Q: The target is a SMODS-associated and fused to various effectors domain-containing protein from Ligilactobacillus, possibly a single domain of it. The binder is an 84-residue minibinder.
Target sequence: MERLKLGGVAGRHEIPEVVGFVLDKVEDPGNINKITADVIASLDKQDLSQGLDLYVTGLTSVTVAVIKYCFDNHIPLTCFHFDVITKTYIPQVVL
Starting binder: SLSDKEYKNLAKELFIKQYGKEELEEFLKENGDKFEEKFYEMMDKFKETGLGATLRLVMKDKTLVVKLIRENGKVTQTVRLYEN

Computed backbone of the complex, before any changes:
């Protein structure tokens, strides 16, 4: 079984590697408590038994909430960052 | 520490407290066998890791999530029923 691949926040650019996004949108970027609650609710519904590959998109607060979720729930996490020079995603093993 | 059966009873009590007895009865009528299988699978994983495990049961309109998390020697159990 393969690790689930998600983008952070859905945006204008498609990420061919992912099957979905953690959040479809963020209405209030300053509402950190709501962002955190929405990330928890989203990830609780996902099959993370093999860990998570997060393709970092959108707000840093969403990325932080995902990291905290994976830490709290003992989920292996690798973050992928887009490198504009190589046009590839660069892995960062976090958990 | 609690036995597997005691954790299962606690999960049902937490479900009832948050969503009501009638909701639990309807859930078990349709999903009882799957819940039993997934619950003991979660308990096996929790014993194996010592840190945490999650039951996720996806239904047509709802998703049940039960978690056991050990942090600093303390075990917390949570139950959430999400709309799909």
């Amino acid at each position: 079984m393969e690790r689930l691949k998600l983008g952070g926040v859905a945006g204008r650019h498609e990420i061919p590697e992912v099957v979905g996004f953690v959040l479809d949108k963020v209405e209030d970027p300053g509402n950190i408590n709501k962002i955190t609650a929405d990330v928890i609710a989203s990830l609780d519904k996902q099959d993370l038994s093999q860990g998570l590959d997060l393709y970092v998109t959108g707000l840093t607060s969403v990325t932080v909430a995902v990291i905290k979720y994976c830490f709290d729930n003992h989920i292996p996490l690798t973050c992928f960052h887009f490198d504009v020079i190589t046009k590839t995603y660069i892995p960062q093993v976090v958990l | 520490s609690l036995s597997d059966k005691e954790y299962k009873n606690l999960a049902k009590e937490l479900f009832i407290k948050q969503y009501g007895k009638e909701e639990l009865e309807e859930f078990l009528k349709e999903n009882g066998d799957k819940f039993e299988e997934k619950f003991y699978e979660m308990m096996d994983k929790f014993k194996e890791t010592g840190l945490g495990a999650t039951l996720r049961l996806v239904m047509k309109d709802k998703t049940l999530v039960v978690k056991l998390i050990r942090e600093n020697g303390k075990v917390t159990q949570t139950v959430r029923l999400y709309e799909n």
How does the starting design sit?

A: Its three strands and the loop before them face two target helices, around Ala41 to Lys45 and Tyr69 to Asn73, and the loops that follow. On the binder, Leu51 meets target His74, Arg56 pairs with target Asp47, Val65 packs against target Asp44, Lys67 forms a salt bridge with Asp44 and a hydrogen bond to Asn73, and Tyr82 packs on Ala41, Asp44 and Lys45 while hydrogen bonding to Asp44. These structures and binding effects are all computed, not measured; however plausible, they remain predictions.

Q: The first trial puts tyrosine in place of Gly52 and isoleucine in place of Arg56, both on the binder's first strand. Gly52 only grazes target His74. Arg56 has its salt bridge with Asp47 and side-chain hydrogen bonds to the backbone of Lys45 and Gln46. What happens?

A: The double mutant is superior by the score and becomes the current lead. Tyr52 packs on target Asn73 and His74, while Ile56 gives up the polar contacts for a light touch on Asp44, Lys45 and Gln46. The broad aromatic ring probably suits the His74 surface, but the mutations came together, so neither can claim the gain.

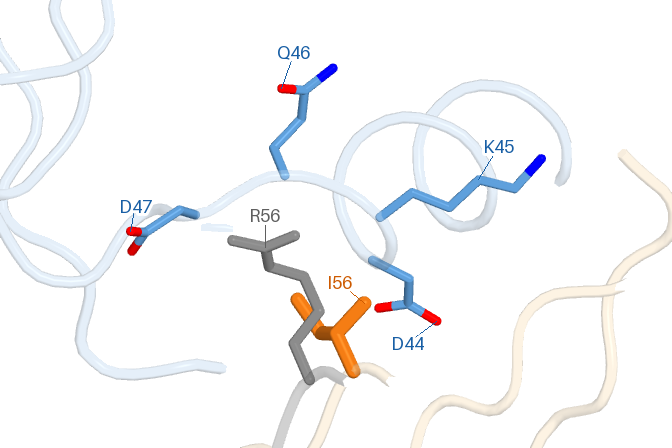
Isoleucine in place of the binder's Arg56, near target Asp44, Lys45, Gln46 and Asp47; old side chain gray, new one orange, target residues blue. In every panel, a dashed line is a polar contact in that particular model; only those that persist from model to model count as bonds in the text.

Q: Next, glutamine in place of Tyr52, which packs on target Asn73 and His74. Does a polar side chain serve there?

A: It is a much poorer predicted binder, so Tyr52 stays. The model no longer places the binder with confidence, leaving no new contacts to read. Glutamine has no aromatic ring, which is the likely loss.

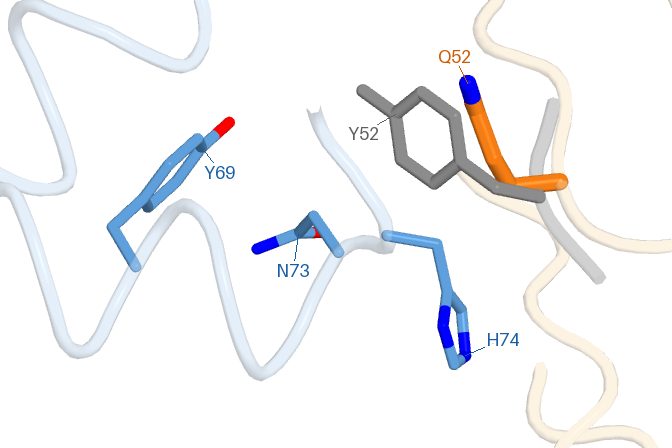
Glutamine in place of the binder's Tyr52, with target Tyr69, Asn73 and His74.

Q: This trial puts histidine in place of both Val65 and Lys67, on the second strand. Val65 packs on target Asp44; Lys67 has a salt bridge with Asp44 and a hydrogen bond to Asn73.

A: The calculation strongly disfavors the pair, and the current lead is unchanged. Neither histidine gets a dependable placement. A likely factor is that histidine carries positive charge less reliably than lysine does beside Asp44, though the trial can't separate the mutations.

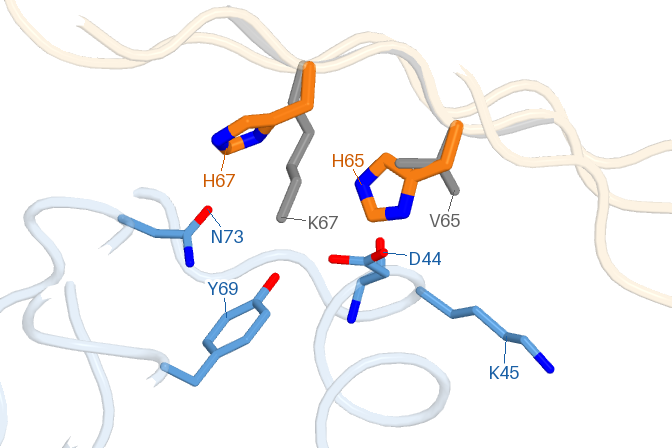
Histidine in place of the binder's Val65 and Lys67, laid onto the earlier design's pose, with target Asp44, Lys45, Tyr69 and Asn73.

Q: What of tryptophan in place of Leu51, in the loop, with histidine in place of Ile69, on the second strand? Leu51 packs on target His74, and Ile69 lightly touches Asp72, Asn73 and His74.

A: Together they are predicted to be highly deleterious, and neither is kept. The predicted interface is no longer reliable. Tryptophan is much bulkier than leucine and may not fit, but histidine's share of the damage is unknown.

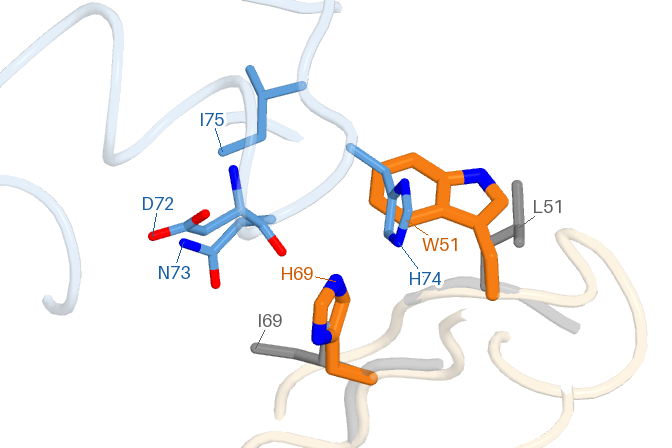
Tryptophan in place of the binder's Leu51 and histidine in place of Ile69, laid onto the earlier design's pose, with target Asp72, Asn73, His74 and Ile75.

Q: Now methionine in place of Leu51 and asparagine in place of Tyr52. The old residues both pack on target His74, and Tyr52 also reaches Asn73.

A: The current lead holds, because this version is far inferior by the score. No trustworthy contacts remain at either position. Asparagine is small and polar, so losing the tyrosine ring is a plausible cause; what methionine contributes can't be told.

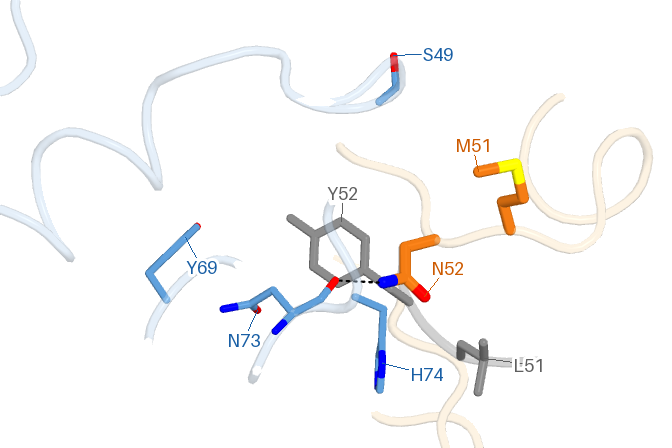
Methionine in place of the binder's Leu51 and asparagine in place of Tyr52, with target Ser49, Tyr69, Asn73 and His74.

Q: Consider lysine in place of Thr54, on the first strand. The threonine has no steady contact with the target.

A: This mutation is predicted to stabilize the complex, and it joins the current lead. The Lys54 side chain hydrogen bonds to the backbone of target Leu43, Asp44 and Gln46, and packs on Asp44. A long, positively charged side chain probably suits the negative charge of Asp44.

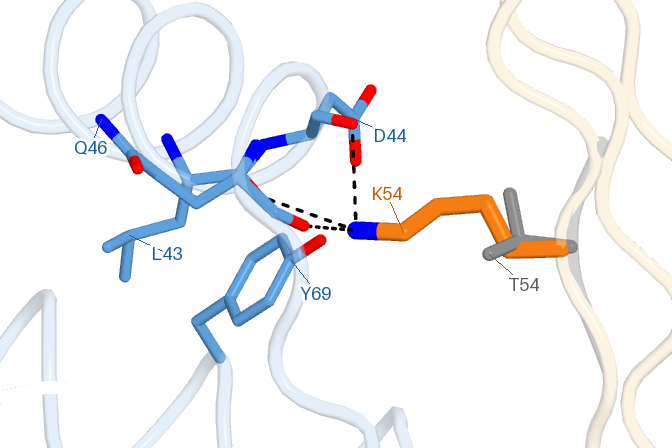
Lysine in place of the binder's Thr54, with target Leu43, Asp44, Gln46 and Tyr69.

Q: The following trial places leucine at Lys67 and lysine at Tyr82, on the third strand. Lys67 pairs with target Asp44 and hydrogen bonds to Asn73; Tyr82 packs on Ala41, Asp44 and Lys45 and hydrogen bonds to Asp44.

A: The pair is predicted to destabilize the complex severely, so both original residues remain. The model finds no settled arrangement for the new side chains. Leucine cannot replace lysine's charge next to Asp44, which may be part of the trouble, but the blame can't be divided.

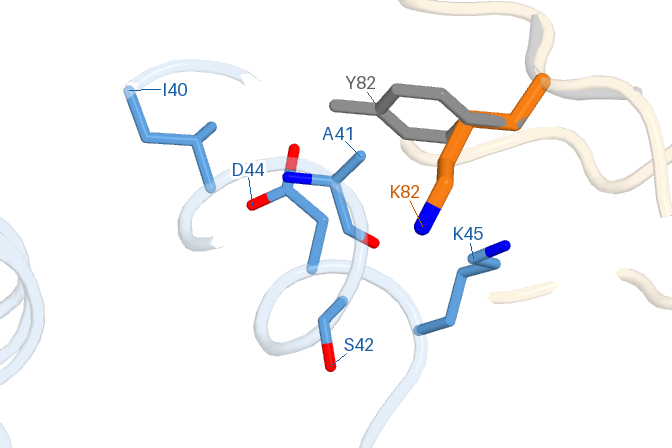
Lysine in place of the binder's Tyr82, laid onto the earlier design's pose, with target Ile40, Ala41, Ser42, Asp44 and Lys45.

Q: Tyr82 can also be tested alone, with isoleucine in its place. Is packing on Ala41, Asp44 and Lys45 enough without the hydrogen bond to Asp44?

A: Apparently not: isoleucine makes a far poorer predicted binder and is dropped. It still packs on the same target residues, but the hydrogen bond is gone, as a nonpolar side chain cannot make one. Elsewhere, Glu83 gains a backbone hydrogen bond to target Lys45 while Arg70 loses its own to His74. The missing polar contact at Asp44 is the likeliest reason.

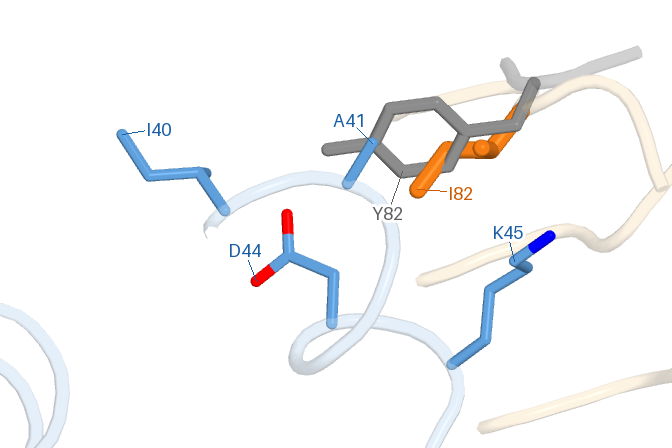
Isoleucine in place of the binder's Tyr82, with target Ile40, Ala41, Asp44 and Lys45.

Q: Here the mutations lie away from the interface: phenylalanine in place of Lys8, on the first helix, and isoleucine in place of Thr78, on the third strand. Neither old residue steadily touches the target.

A: The calculation favors the pair, and both enter the current lead. The new residues don't touch the target steadily either, so the contacts don't explain the gain. Both changes add nonpolar surface, which might help the binder's own fold, but that is a guess.

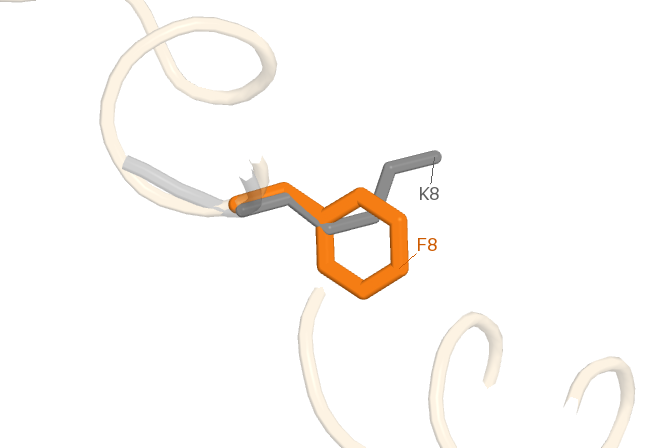
Phenylalanine in place of the binder's Lys8, with no target residue close enough to be drawn.

Q: What does methionine do in place of Arg70, on the second strand, where the backbone hydrogen bonds to target His74?

A: It is predicted to be strongly deleterious, and Arg70 stays. Confidence in the binder's placement collapses. Methionine has a backbone too, so the recorded contact doesn't explain why the side chain matters; the loss of positive charge is one possibility.

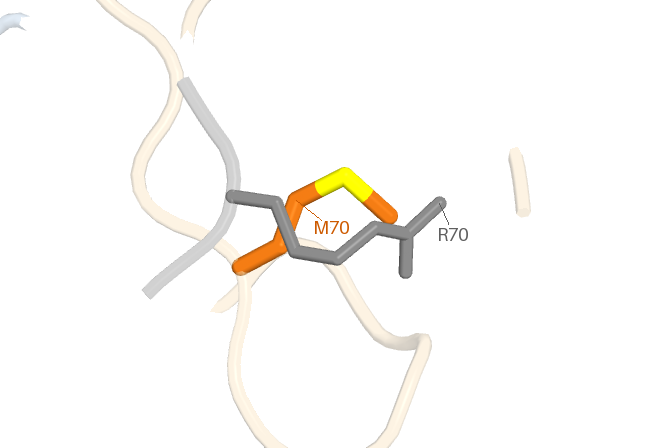
Methionine in place of the binder's Arg70, laid onto the earlier design's pose, with no target residue close enough to be drawn.

Q: On the second strand again, glutamate replaces Thr63, which brushes target Lys45, and lysine replaces Val65, which packs on Asp44. Do the added charges help?

A: By the score, the double mutant is far inferior, and the current lead stands. Opposite charges are nearby on the target, yet no firm contacts emerge. Swapping a compact nonpolar valine for a long charged side chain may be costly, though the glutamate could equally be at fault.

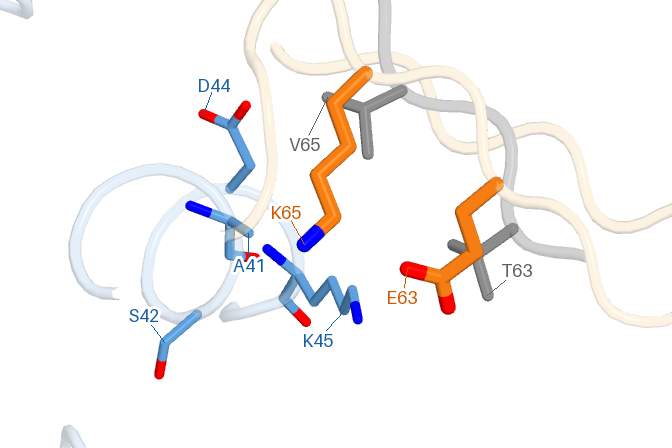
Glutamate in place of the binder's Thr63 and lysine in place of Val65, laid onto the earlier design's pose, with target Ala41, Ser42, Asp44 and Lys45.

Q: A gentler test is isoleucine in place of Val65, still nonpolar and only slightly larger. Valine packs on target Asp44.

A: This is a poorer predicted binder, by a plain margin rather than a drastic one, so valine is retained. Isoleucine packs on Asp44 just as valine does, and the contacts offer no explanation. The extra bulk may fit slightly less well.

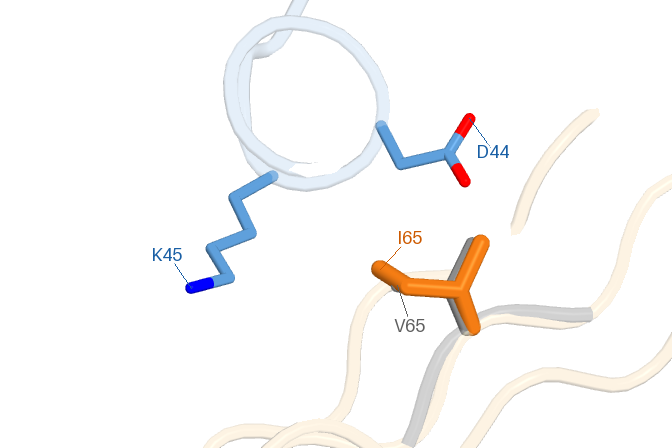
Isoleucine in place of the binder's Val65, with target Asp44 and Lys45.

Q: The same isoleucine at Val65 is then combined with isoleucine in place of Arg70, whose backbone hydrogen bonds to target His74.

A: The combination is heavily disfavored by the calculation and goes no further. Both positions lose their dependable contacts. Isoleucine at Val65 alone costs less, so the change at Arg70, which removes a positive charge, probably adds to the harm.

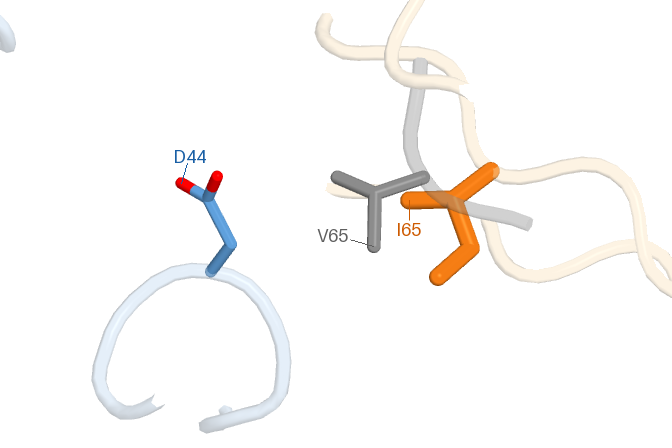
Isoleucine in place of the binder's Val65, with target Asp44.

Q: Next come tyrosine in place of Lys54 and glycine in place of Lys67. Lys54 hydrogen bonds to the backbone of target Leu43, Asp44 and Gln46; Lys67 holds Asp44 and Asn73.

A: The complex is predicted to be greatly destabilized, and both lysines are kept. No reliable pose survives. Two positive charges near Asp44 disappear at once, a reasonable cause, but the trial doesn't show which lysine matters more.

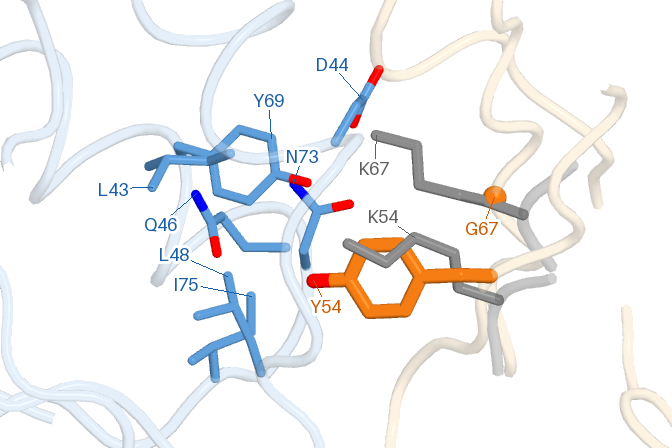
Tyrosine in place of the binder's Lys54 and glycine in place of Lys67, laid onto the earlier design's pose, with target Leu43, Asp44, Gln46, Leu48, Tyr69, Asn73 and Ile75.

Q: Could leucine stand in for Tyr52, offering a nonpolar surface to target Asn73 and His74 without the ring?

A: It is far inferior by the score, and tyrosine remains. Again the model settles on no confident placement. Leucine is nonpolar but not aromatic, so greasiness alone seems insufficient here.

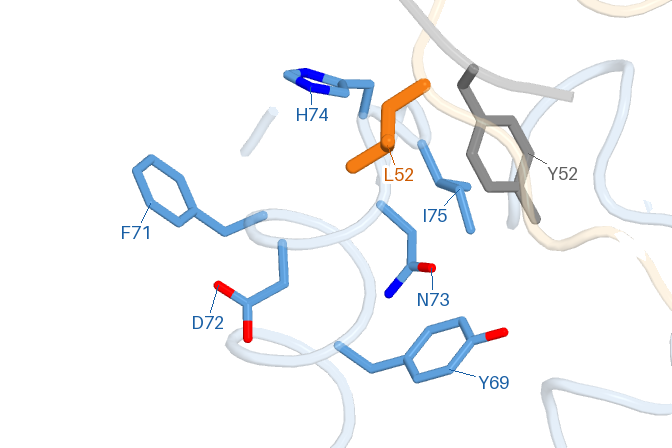
Leucine in place of the binder's Tyr52, laid onto the earlier design's pose, with target Tyr69, Phe71, Asp72, Asn73, His74 and Ile75.

Q: This trial pairs isoleucine in place of Lys67 with lysine in place of Arg70. Lys67 has its salt bridge with target Asp44 and hydrogen bond to Asn73; the Arg70 backbone bonds to His74.

A: The result is a much poorer predicted binder, and the current lead is untouched. Ile67 only skims Asp44, Tyr69 and Asn73, whereas Lys70 keeps the backbone hydrogen bond. Binder Arg80 moves in to pack on Ile40 and form a salt bridge with Asp44, while Leu51 loses its packing on His74. Losing the polar contacts of Lys67 is the likelier cause, and Arg80 doesn't make up for it.

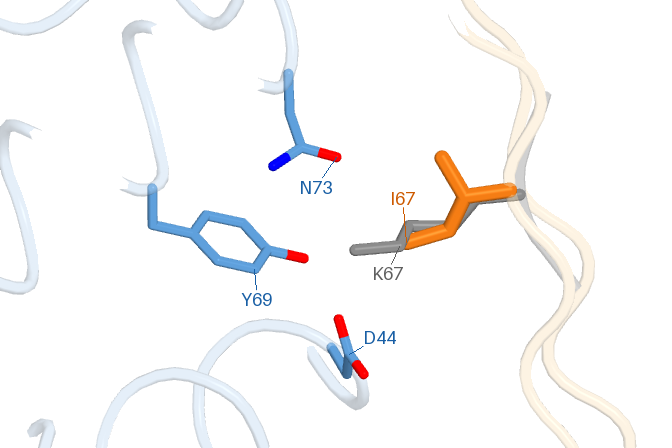
Isoleucine in place of the binder's Lys67, with target Asp44, Tyr69 and Asn73.

Q: With the trials finished, which design is best?

A: The one carrying Tyr52, Ile56, Lys54, Phe8 and Ile78, predicted to bind far better than the start.
Final binder: SLSDKEYFNLAKELFIKQYGKEELEEFLKENGDKFEEKFYEMMDKFKETGLYAKLILVMKDKTLVVKLIRENGKVTQIVRLYEN

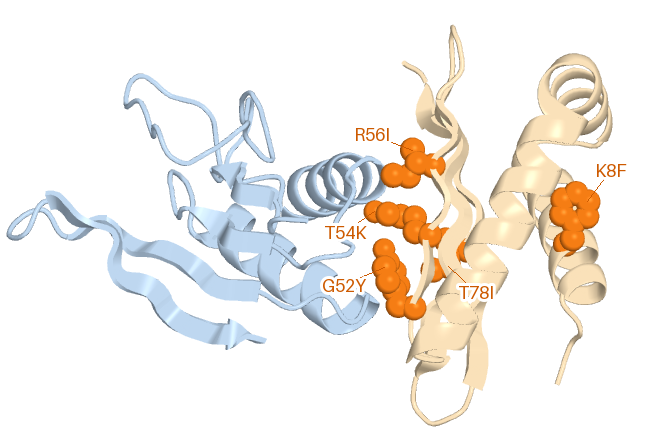
The whole final complex, target pale blue and binder pale orange, with the side chains that differ from the start as orange spheres.

Q: What, then, does this target want from a binder?

A: The predictions favor positive charge around target Asp44, supplied by Lys54 and Lys67. Lys54 is a gain on its own; every replacement of Lys67 came with a partner, so its importance is likely rather than isolated. Position 82 wants tyrosine, which both packs and hydrogen bonds; isoleucine keeps only the packing. Position 65 favors compact valine, since even isoleucine scores worse.

Near target His74 and Asn73, position 52 calls for an aromatic tyrosine: glutamine and leucine each fail alone. Leu51 is best left in place, though its replacements were never tested singly. Arg70 should also stay, as methionine alone is very costly for reasons the contacts leave open. Ile56 is acceptable alongside Tyr52, but its own effect is unknown.

What to avoid is stripping charge from the lysines facing Asp44, trading Tyr52 for a side chain without a ring, or assuming that preserved packing means preserved predicted affinity. Positions away from the interface, such as 8 and 78, can matter too, even when the contacts don't show why.